The target was a DUF3263 domain-containing protein from Rhodococcus, or possibly one domain of it: MKRTHTDDIAILDLALRWAPYGGVPSSEIWVAFGVSPERFYSTLAHILGTLAARGLSPEQRQSLEHLVLRHFRSPAVGRRLAQRTMR

The starting design was a minibinder of 71 residues: MSSEEKLFEKLVKLMREKRPLVEEGKIDEKMFLKALKLIERYDDLDPEGREEFFKKEEKEFEEFIKELEKN

Folding the sequences together gives this model.
């Protein structure tokens, strides 16, 4: 996925909007960006290490980091990753 | 691409295009919420579960698509 700075801000905004509710529903990710949750959270993890995320408060950053970690520890994601990494 | 993947992608595309009409009240919000839940249920499954789910729910995918295309 080729992203612009505007796309990165939109990704951060959606994640922040849903963070108090435990995460972005997969349907919202598909309808907002046309991508899978796996791709969305992978992209979010990357953005958190860039200048696009420099305006986040420590609290906001921690919340988004927790969402990313929670997503990749889910059983559904584990099955998908296992299917890809060995083949 | 499988027929189930084609219908999923078509529904997602229509929902992305038509979401502003829901906000304007031109498309029923309750129907749109049901479609969101269908997408979520499908997306949470592995490939075998998706195939089985699709056999049960293909008509619902098609009904949402038809409803969204009316607008």
């Amino acid at each position: 996925m080729k992203r612009t700075h505007t796309d990165d801000i939109a990704i951060l905004d959606l994640a922040l909007r849903w963070a108090p509710y435990g995460g972005v529903p997969s349907s919202e990710i598909w309808v907002a960006f046309g991508v899978s949750p796996e791709r969305f959270y992978s992209t979010l993890a990357h953005i958190l290490g860039t200048l696009a995320a420099r305006g986040l408060s420590p609290e906001q950053r921690q919340s988004l980091e927790h969402l990313v970690l929670r997503h990749f520890r889910s059983p559904a994601v584990g099955r998908r990753l296992a299917q890809r990494t060995m083949r | 691409m499988s027929s189930e993947e084609k219908l999923f992608e078509k529904l997602v595309k229509l929902m992305r295009e038509k979401r502003p009409l829901v906000e304007e009240g031109k498309i029923d919000e309750k129907m749109f919420l049901k479609a969101l839940k269908l997408i979520e249920r499908y997306d949470d499954l592995d490939p075998e579960g998706r195939e089985e789910f699709f056999k049960k729910e293909e008509k619902e995918f098609e009904e949402f698509i038809k409803e969204l295309e009316k607008n």

The site centered on a helical stretch of the target, where Ser26, Ser27 and the acidic Glu28 lay beside the nonpolar surfaces of Trp30 and Val31. From the binder's first helix, Phe8 and Val12 rested against target Trp30, and Met15 against target Val31. Binder Arg16 hydrogen-bonded to the backbone of target Val31 and Ala32 while lying along Val31, Phe33 and Gly34. Binder Arg19 touched the same valine and formed a salt bridge with target Glu28. From the second helix, Leu36 met target Ser27 and Val31, Ile39 met target Ser27 and Trp30, and Asp43 sat against target Ser26 and Trp30, hydrogen-bonding to the latter.

All structures, and all judgments of whether binding rose, fell or held, were computed rather than measured. Each mutant of the binder was made from and compared with the best design so far, called the reference.

Glu9Met + Leu36Lys improved predicted affinity for the target. Glu9, in the first helix, had made no lasting contact, whereas methionine reached target Trp30. At position 36, lysine gave up the leucine's contact with target Val31, stayed against Ser27 and formed a salt bridge with Glu28. Binder Glu40 also gained a hydrogen bond to target Ser27. Better cover for the indole ring and an added charge pair could each have helped, and both substitutions were carried into the new reference.

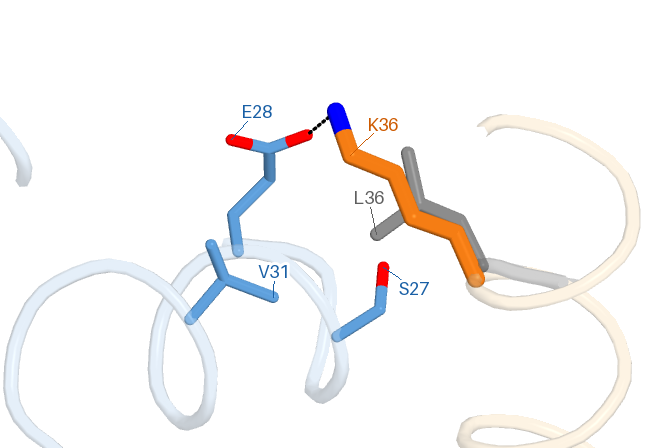
Leu36Lys beside target Ser27, Glu28 and Val31, with the old side chain gray, the new one orange and the target's residues blue. Each close-up shows one of several predicted models, with close polar atoms joined by dashes; the text counts only contacts that most of the models share.

With Glu40Asp + Glu60Ser, predicted binding went down sharply, and the binder could not be placed reliably on the target. Glu40 had hydrogen-bonded to target Ser27, while Glu60, in the third helix, had no regular partner there. Without a dependable complex, the contacts could not explain the loss or assign it to either substitution.

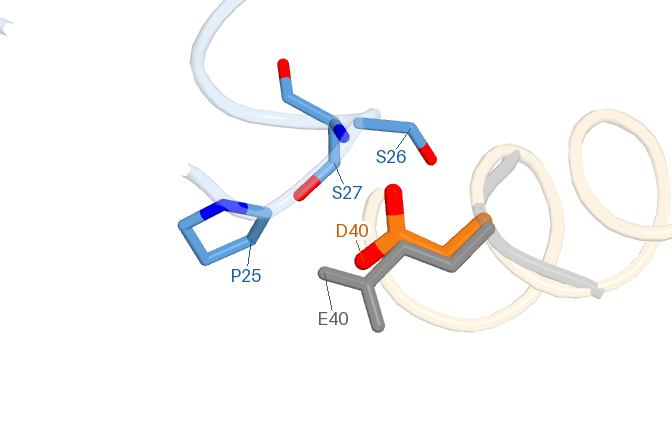
Glu40Asp laid onto the earlier design's pose, near target Pro25, Ser26 and Ser27.

Much weaker binding was computed for Lys36Phe + Glu40Gln. Phenylalanine lay against target Ser27 and Val31, as the original leucine had, but could not pair with Glu28. Glutamine hydrogen-bonded to the backbone and side chains of target Ser26 and Ser27. Since position 40 remained well engaged, the lost salt bridge was a plausible cause, although a cost from the glutamine could not be excluded.

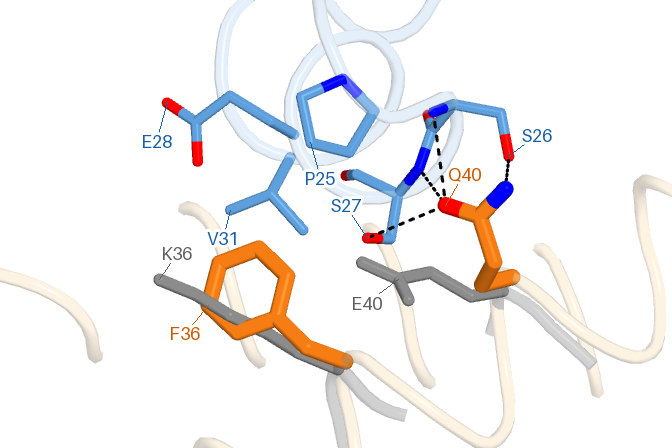
Lys36Phe + Glu40Gln with target Ser26, Ser27, Glu28 and Val31.

The modeled complex suggested that Lys36Leu + Asp43Ala greatly loosened binding relative to the reference. Leucine regained target Val31 at the price of the salt bridge to Glu28. Asp43 had fitted against target Ser26, Trp30 and Pro37, but alanine only grazed the first two and had no side-chain oxygen to accept the indole's hydrogen bond. Binder Ile39 also left target Trp30, and binder Glu40 left target Ser27. A new hydrogen bond from binder Asp44 to target Ser26 apparently did not offset the polar interactions lost at the substituted positions.

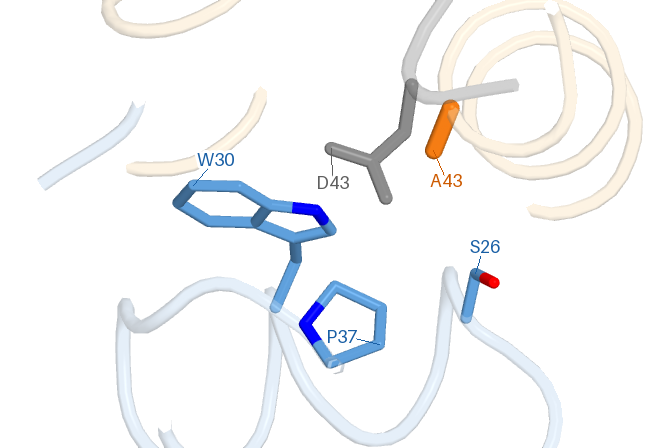
Asp43Ala with target Ser26, Trp30 and Pro37.

According to the model, Ile39Val + Asp43Asn probably lowered affinity by a wide margin. No trustworthy arrangement of the complex emerged. Valine shortened a side chain that had reached target Ser27 and Trp30, while asparagine put an amide in place of the carboxylate bonded to that tryptophan. Altering successive helical turns facing the same ring may have spoiled the fit.

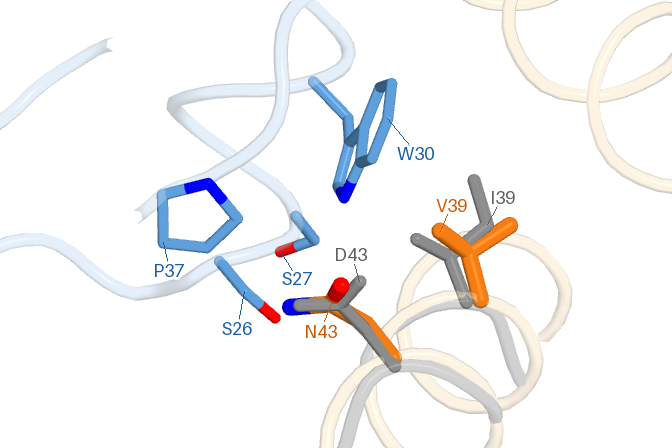
Ile39Val + Asp43Asn superimposed on the earlier design's pose, with target Ser26, Ser27, Trp30 and Pro37.

The calculation indicated that Met15Phe + Asp43Thr likely diminished binding. Phenylalanine kept the methionine's contact with target Val31. Threonine touched target Ser26, Ser27 and Trp30 but, despite its hydroxyl, made no hydrogen bond to the indole. Elsewhere, binder Arg19 lost both target Glu28 and Val31, binder Lys36 left target Ser27, and binder Glu40 came close to the like charge of target Glu28. The larger ring or the branched threonine may have disturbed the surrounding polar network.

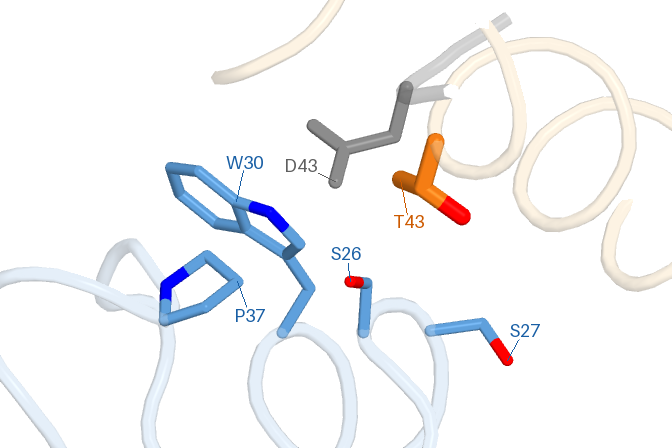
Asp43Thr with target Ser26, Ser27, Trp30 and Pro37.

Ile39Leu + Glu40Asp left predicted affinity about as it was, and the reference was retained. Leucine kept the isoleucine's contact with target Ser27 but not with Trp30. Where glutamate had bonded only to target Ser27, aspartate bonded to the backbone and side chains of both Ser26 and Ser27. Binder Arg19 meanwhile lost its salt bridge to target Glu28, so gains and losses may have cancelled.

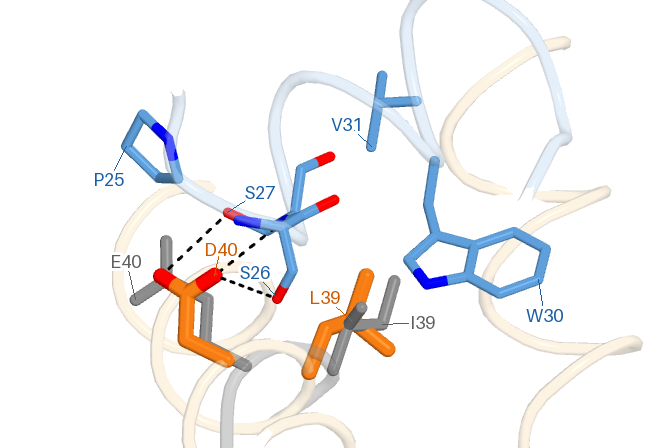
Ile39Leu + Glu40Asp with target Ser26, Ser27, Trp30 and Val31.

For Arg16Tyr + Lys36Glu, modeled binding fell steeply, and the binder's position became uncertain. Tyrosine could hardly reproduce the arginine's hydrogen bonds to the backbone of target Val31 and Ala32, and glutamate reversed the charge that had paired with target Glu28. Either change might have been enough.

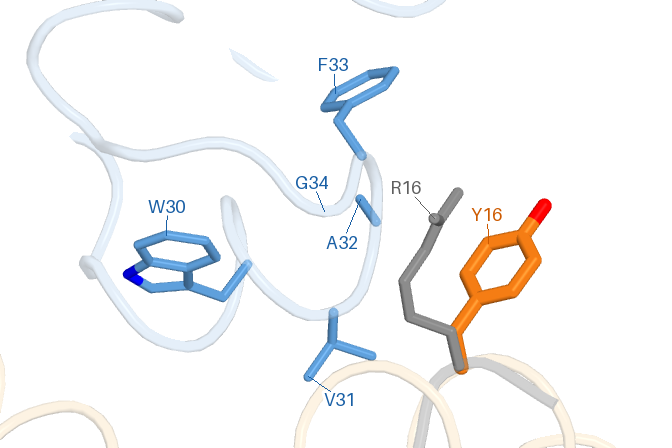
Arg16Tyr laid onto the earlier design's pose, beside the target segment from Trp30 to Gly34.

Tighter binding was computed for Phe32Tyr + Asp43Ser, and this mutant became the reference. Binder Phe32, in the second helix, had no persistent target contact, and tyrosine merely brushed target Val31. Serine preserved the hydrogen bond to target Trp30 while giving up the aspartate's broader packing. Binder Asp44 gained a hydrogen bond to target Ser26, as binder Ile39 withdrew from target Trp30 and binder Glu40 lost its hold on target Ser27. The same shifts had accompanied alanine at position 43, which suggested that the serine's hydrogen bond mattered. However, those two mutants also differed at positions 32 and 36, so serine could not be credited alone.

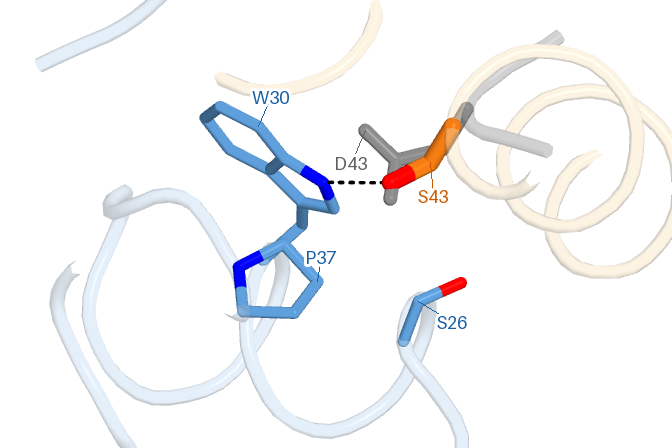
Asp43Ser with target Ser26, Trp30 and Pro37.

Modeling suggested that Arg19Val + Arg50Glu loosened binding severely against this new reference. It yielded no reliable complex. Valine removed the charge and reach with which Arg19 had engaged target Glu28 and Val31. Arg50, in the third helix, had lain near target Arg80, so glutamate might have been expected to relieve a repulsion, but any such benefit did not rescue the pair.

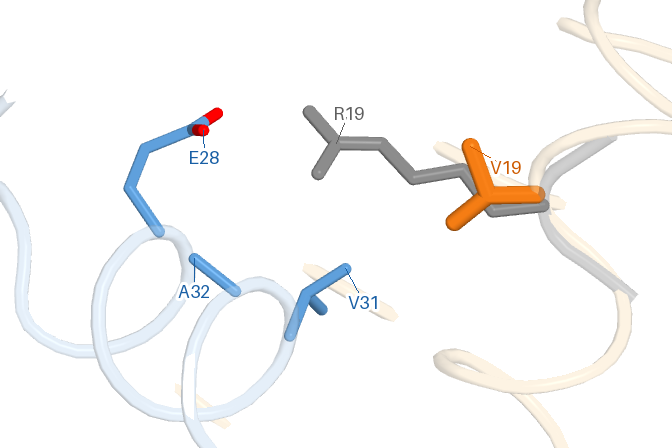
Arg19Val superimposed on the earlier design's pose, with target Glu28, Val31 and Ala32.

In the model, Phe8Met + Ser43Asn probably lowered affinity greatly, leaving no well-defined binding mode. Both original residues had engaged target Trp30, one through an aromatic ring and the other through a hydroxyl. A flexible thioether and a larger amide may have matched the indole less well. Asparagine at position 43 had now appeared in two poor mutants, though never by itself.

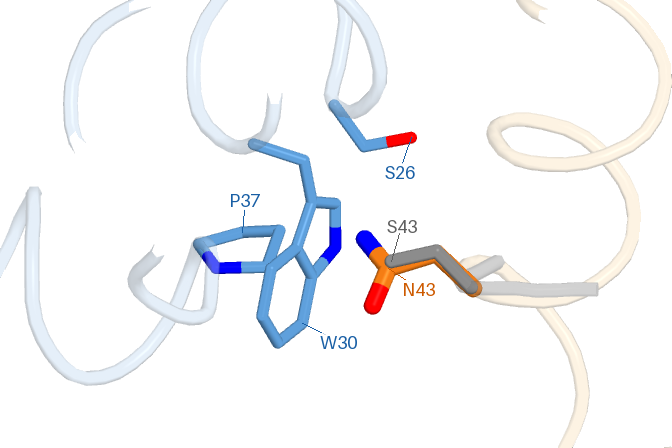
Ser43Asn laid onto the earlier design's pose, with target Ser26, Trp30 and Pro37.

Judging from the model, Arg16Leu + Arg19Phe likely diminished binding drastically. The binder again had no convincing placement. The arginines had combined nonpolar contact at target Val31 with hydrogen bonds to the target backbone and a salt bridge to target Glu28. Their replacements could offer only the nonpolar part, which implied that hydrophobic bulk was insufficient here.

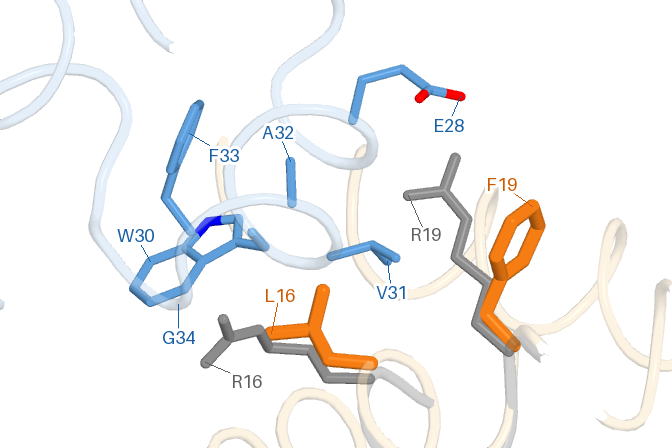
Arg16Leu + Arg19Phe on the earlier design's pose, with target Glu28 and Trp30 through Gly34.

Phe8Ser + Arg16Phe greatly weakened predicted affinity, and the binder adopted a different pose. Serine found no stable contact in place of the one between binder Phe8 and target Trp30. Phenylalanine at position 16 lay against target Tyr41, Ser42, His71, Phe72 and Val77, instead of the arginine's partners around Val31. These new contacts probably reflected the loss of the original anchors more than the discovery of a useful site.

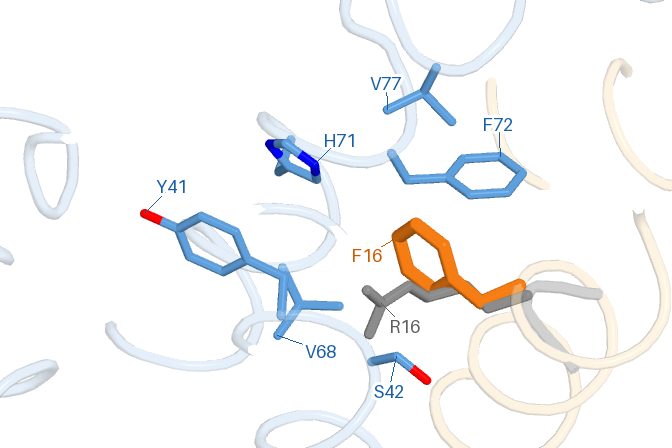
Arg16Phe with the old binder laid onto the new pose, near target Tyr41, Ser42, His71, Phe72 and Val77.

With Arg16Asn + Glu40Gln, computed binding dropped far below that of the reference. Asparagine still touched target Val31 and bonded to its backbone, but no longer reached Ala32, Phe33 or Gly34. Binder Arg19 also lost contact with target Val31. Glutamine bonded to target Ser27, which Glu40 had only skimmed, and binder Ile39 returned to target Trp30. That these gains fell short suggested that the long reach of Arg16 was valuable.

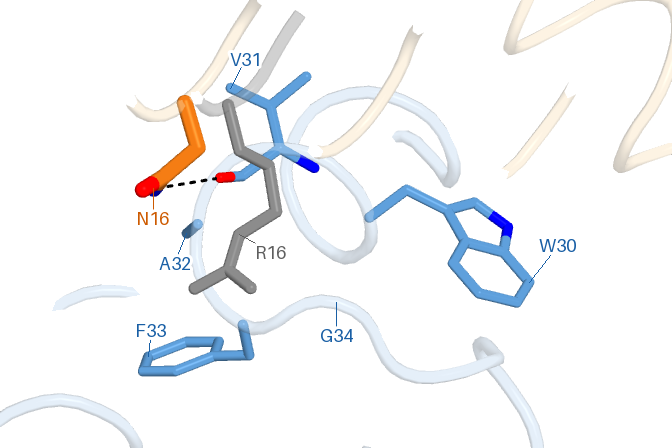
Arg16Asn beside target Trp30, Val31, Ala32, Phe33 and Gly34.

Far weaker binding was calculated for Phe8Ser + Arg50Ile, with no dependable bound structure. Isoleucine removed the positive charge near target Arg80, while serine removed the ring that had rested on target Trp30. The missing ring was the simpler explanation, although an effect of isoleucine on the third helix remained possible.

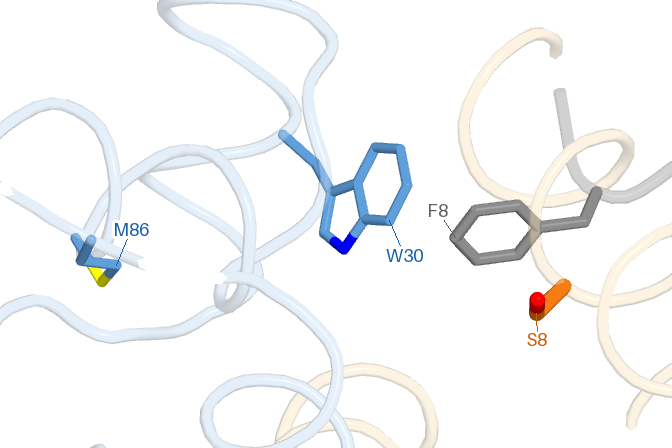
Phe8Ser with target Trp30 and Met86.

The modeling suggested that Phe8Val + Tyr42Leu bound much more loosely than the reference, and left the interface unresolved. Valine was nonpolar but smaller than the phenylalanine that had met target Trp30, and less suited to a helix. Binder Tyr42 had no sustained target contact, though it might have supported the fold. Every replacement of Phe8 had fared badly, always with a second substitution, consistent with a need for its broad aromatic face.

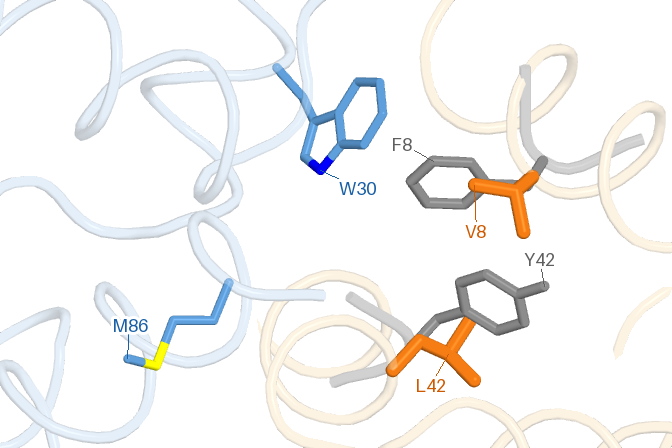
Phe8Val + Tyr42Leu with target Trp30 and Met86.

By the model's estimate, Glu40Asp + Phe53Ile probably boosted affinity, and both substitutions were kept. Glu40 had made only glancing contact with target Pro25, Ser26 and Ser27. The shorter aspartate hydrogen-bonded to the backbone of both serines and to the side chain of Ser27, a natural role for a carboxylate at the start of a helix, where backbone amides are exposed. Position 53, in the third helix, had no regular target contact before or after. Elsewhere, binder Ile39 regained target Trp30, the backbone of binder Leu45 bonded to target Arg80, and binder Pro47 met target Arg79. Isoleucine may have helped the binder settle differently, but its share could not be separated from the aspartate's.

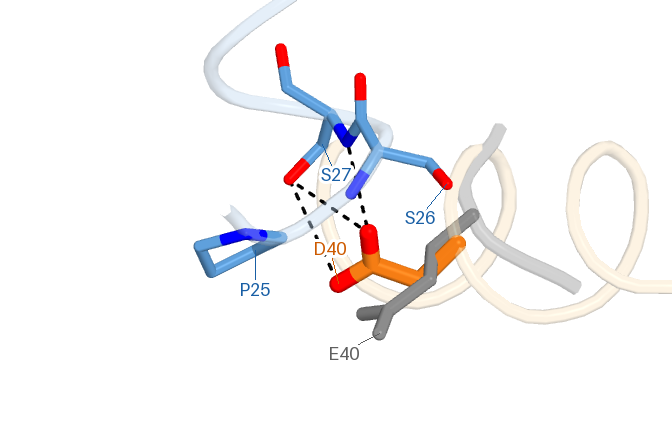
Glu40Asp with target Pro25, Ser26 and Ser27.

This mutant was the best design overall and was predicted to bind far better than the starting one. It carried Glu9Met + Phe32Tyr + Leu36Lys + Glu40Asp + Asp43Ser + Phe53Ile: MSSEEKLFMKLVKLMREKRPLVEEGKIDEKMYLKAKKLIDRYSDLDPEGREEIFKKEEKEFEEFIKELEKN

Its confidently modeled interface included a second helical patch of the target. The backbones of binder Ser43, Asp44 and Leu45 hydrogen-bonded to target Arg80. Binder Asp46, in the loop before the third helix, touched target Ala76 and formed a salt bridge with Arg79, while binder Pro47 lay against target Arg79, Arg80 and Gln83. Binder Arg50 rested against target Arg80 despite their like charges.

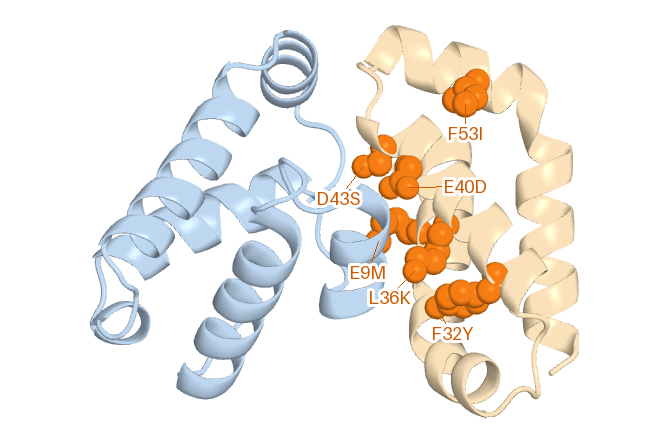
The final complex, with the target pale blue, the binder pale orange and side chains differing from the start as orange spheres.

Taken together, the predictions favored a binder that covered target Trp30 and Val31 with nonpolar side chains: an aromatic Phe8, supported by Met9, Val12, Met15 and Ile39. Around that core they favored a long hydrogen-bond donor, Arg16, for the target backbone at Val31 and Ala32, and the cations Arg19 and Lys36 for target Glu28. Position 43 did best with a small side chain that hydrogen-bonded to target Trp30, as serine and aspartate did. Aspartate at position 40 suited target Ser26 and Ser27, though mutants bearing it ranged from far worse to better depending on the rest of the sequence. The best design also offered backbone carbonyls and an acidic loop residue to target Arg80 and Arg79, respectively. Because substitutions came in pairs, these preferences remained inferences, but the predictions argued against removing the ring at position 8, replacing the arginine at 16 or 19, making position 36 neutral or acidic, and putting alanine, threonine or asparagine at 43.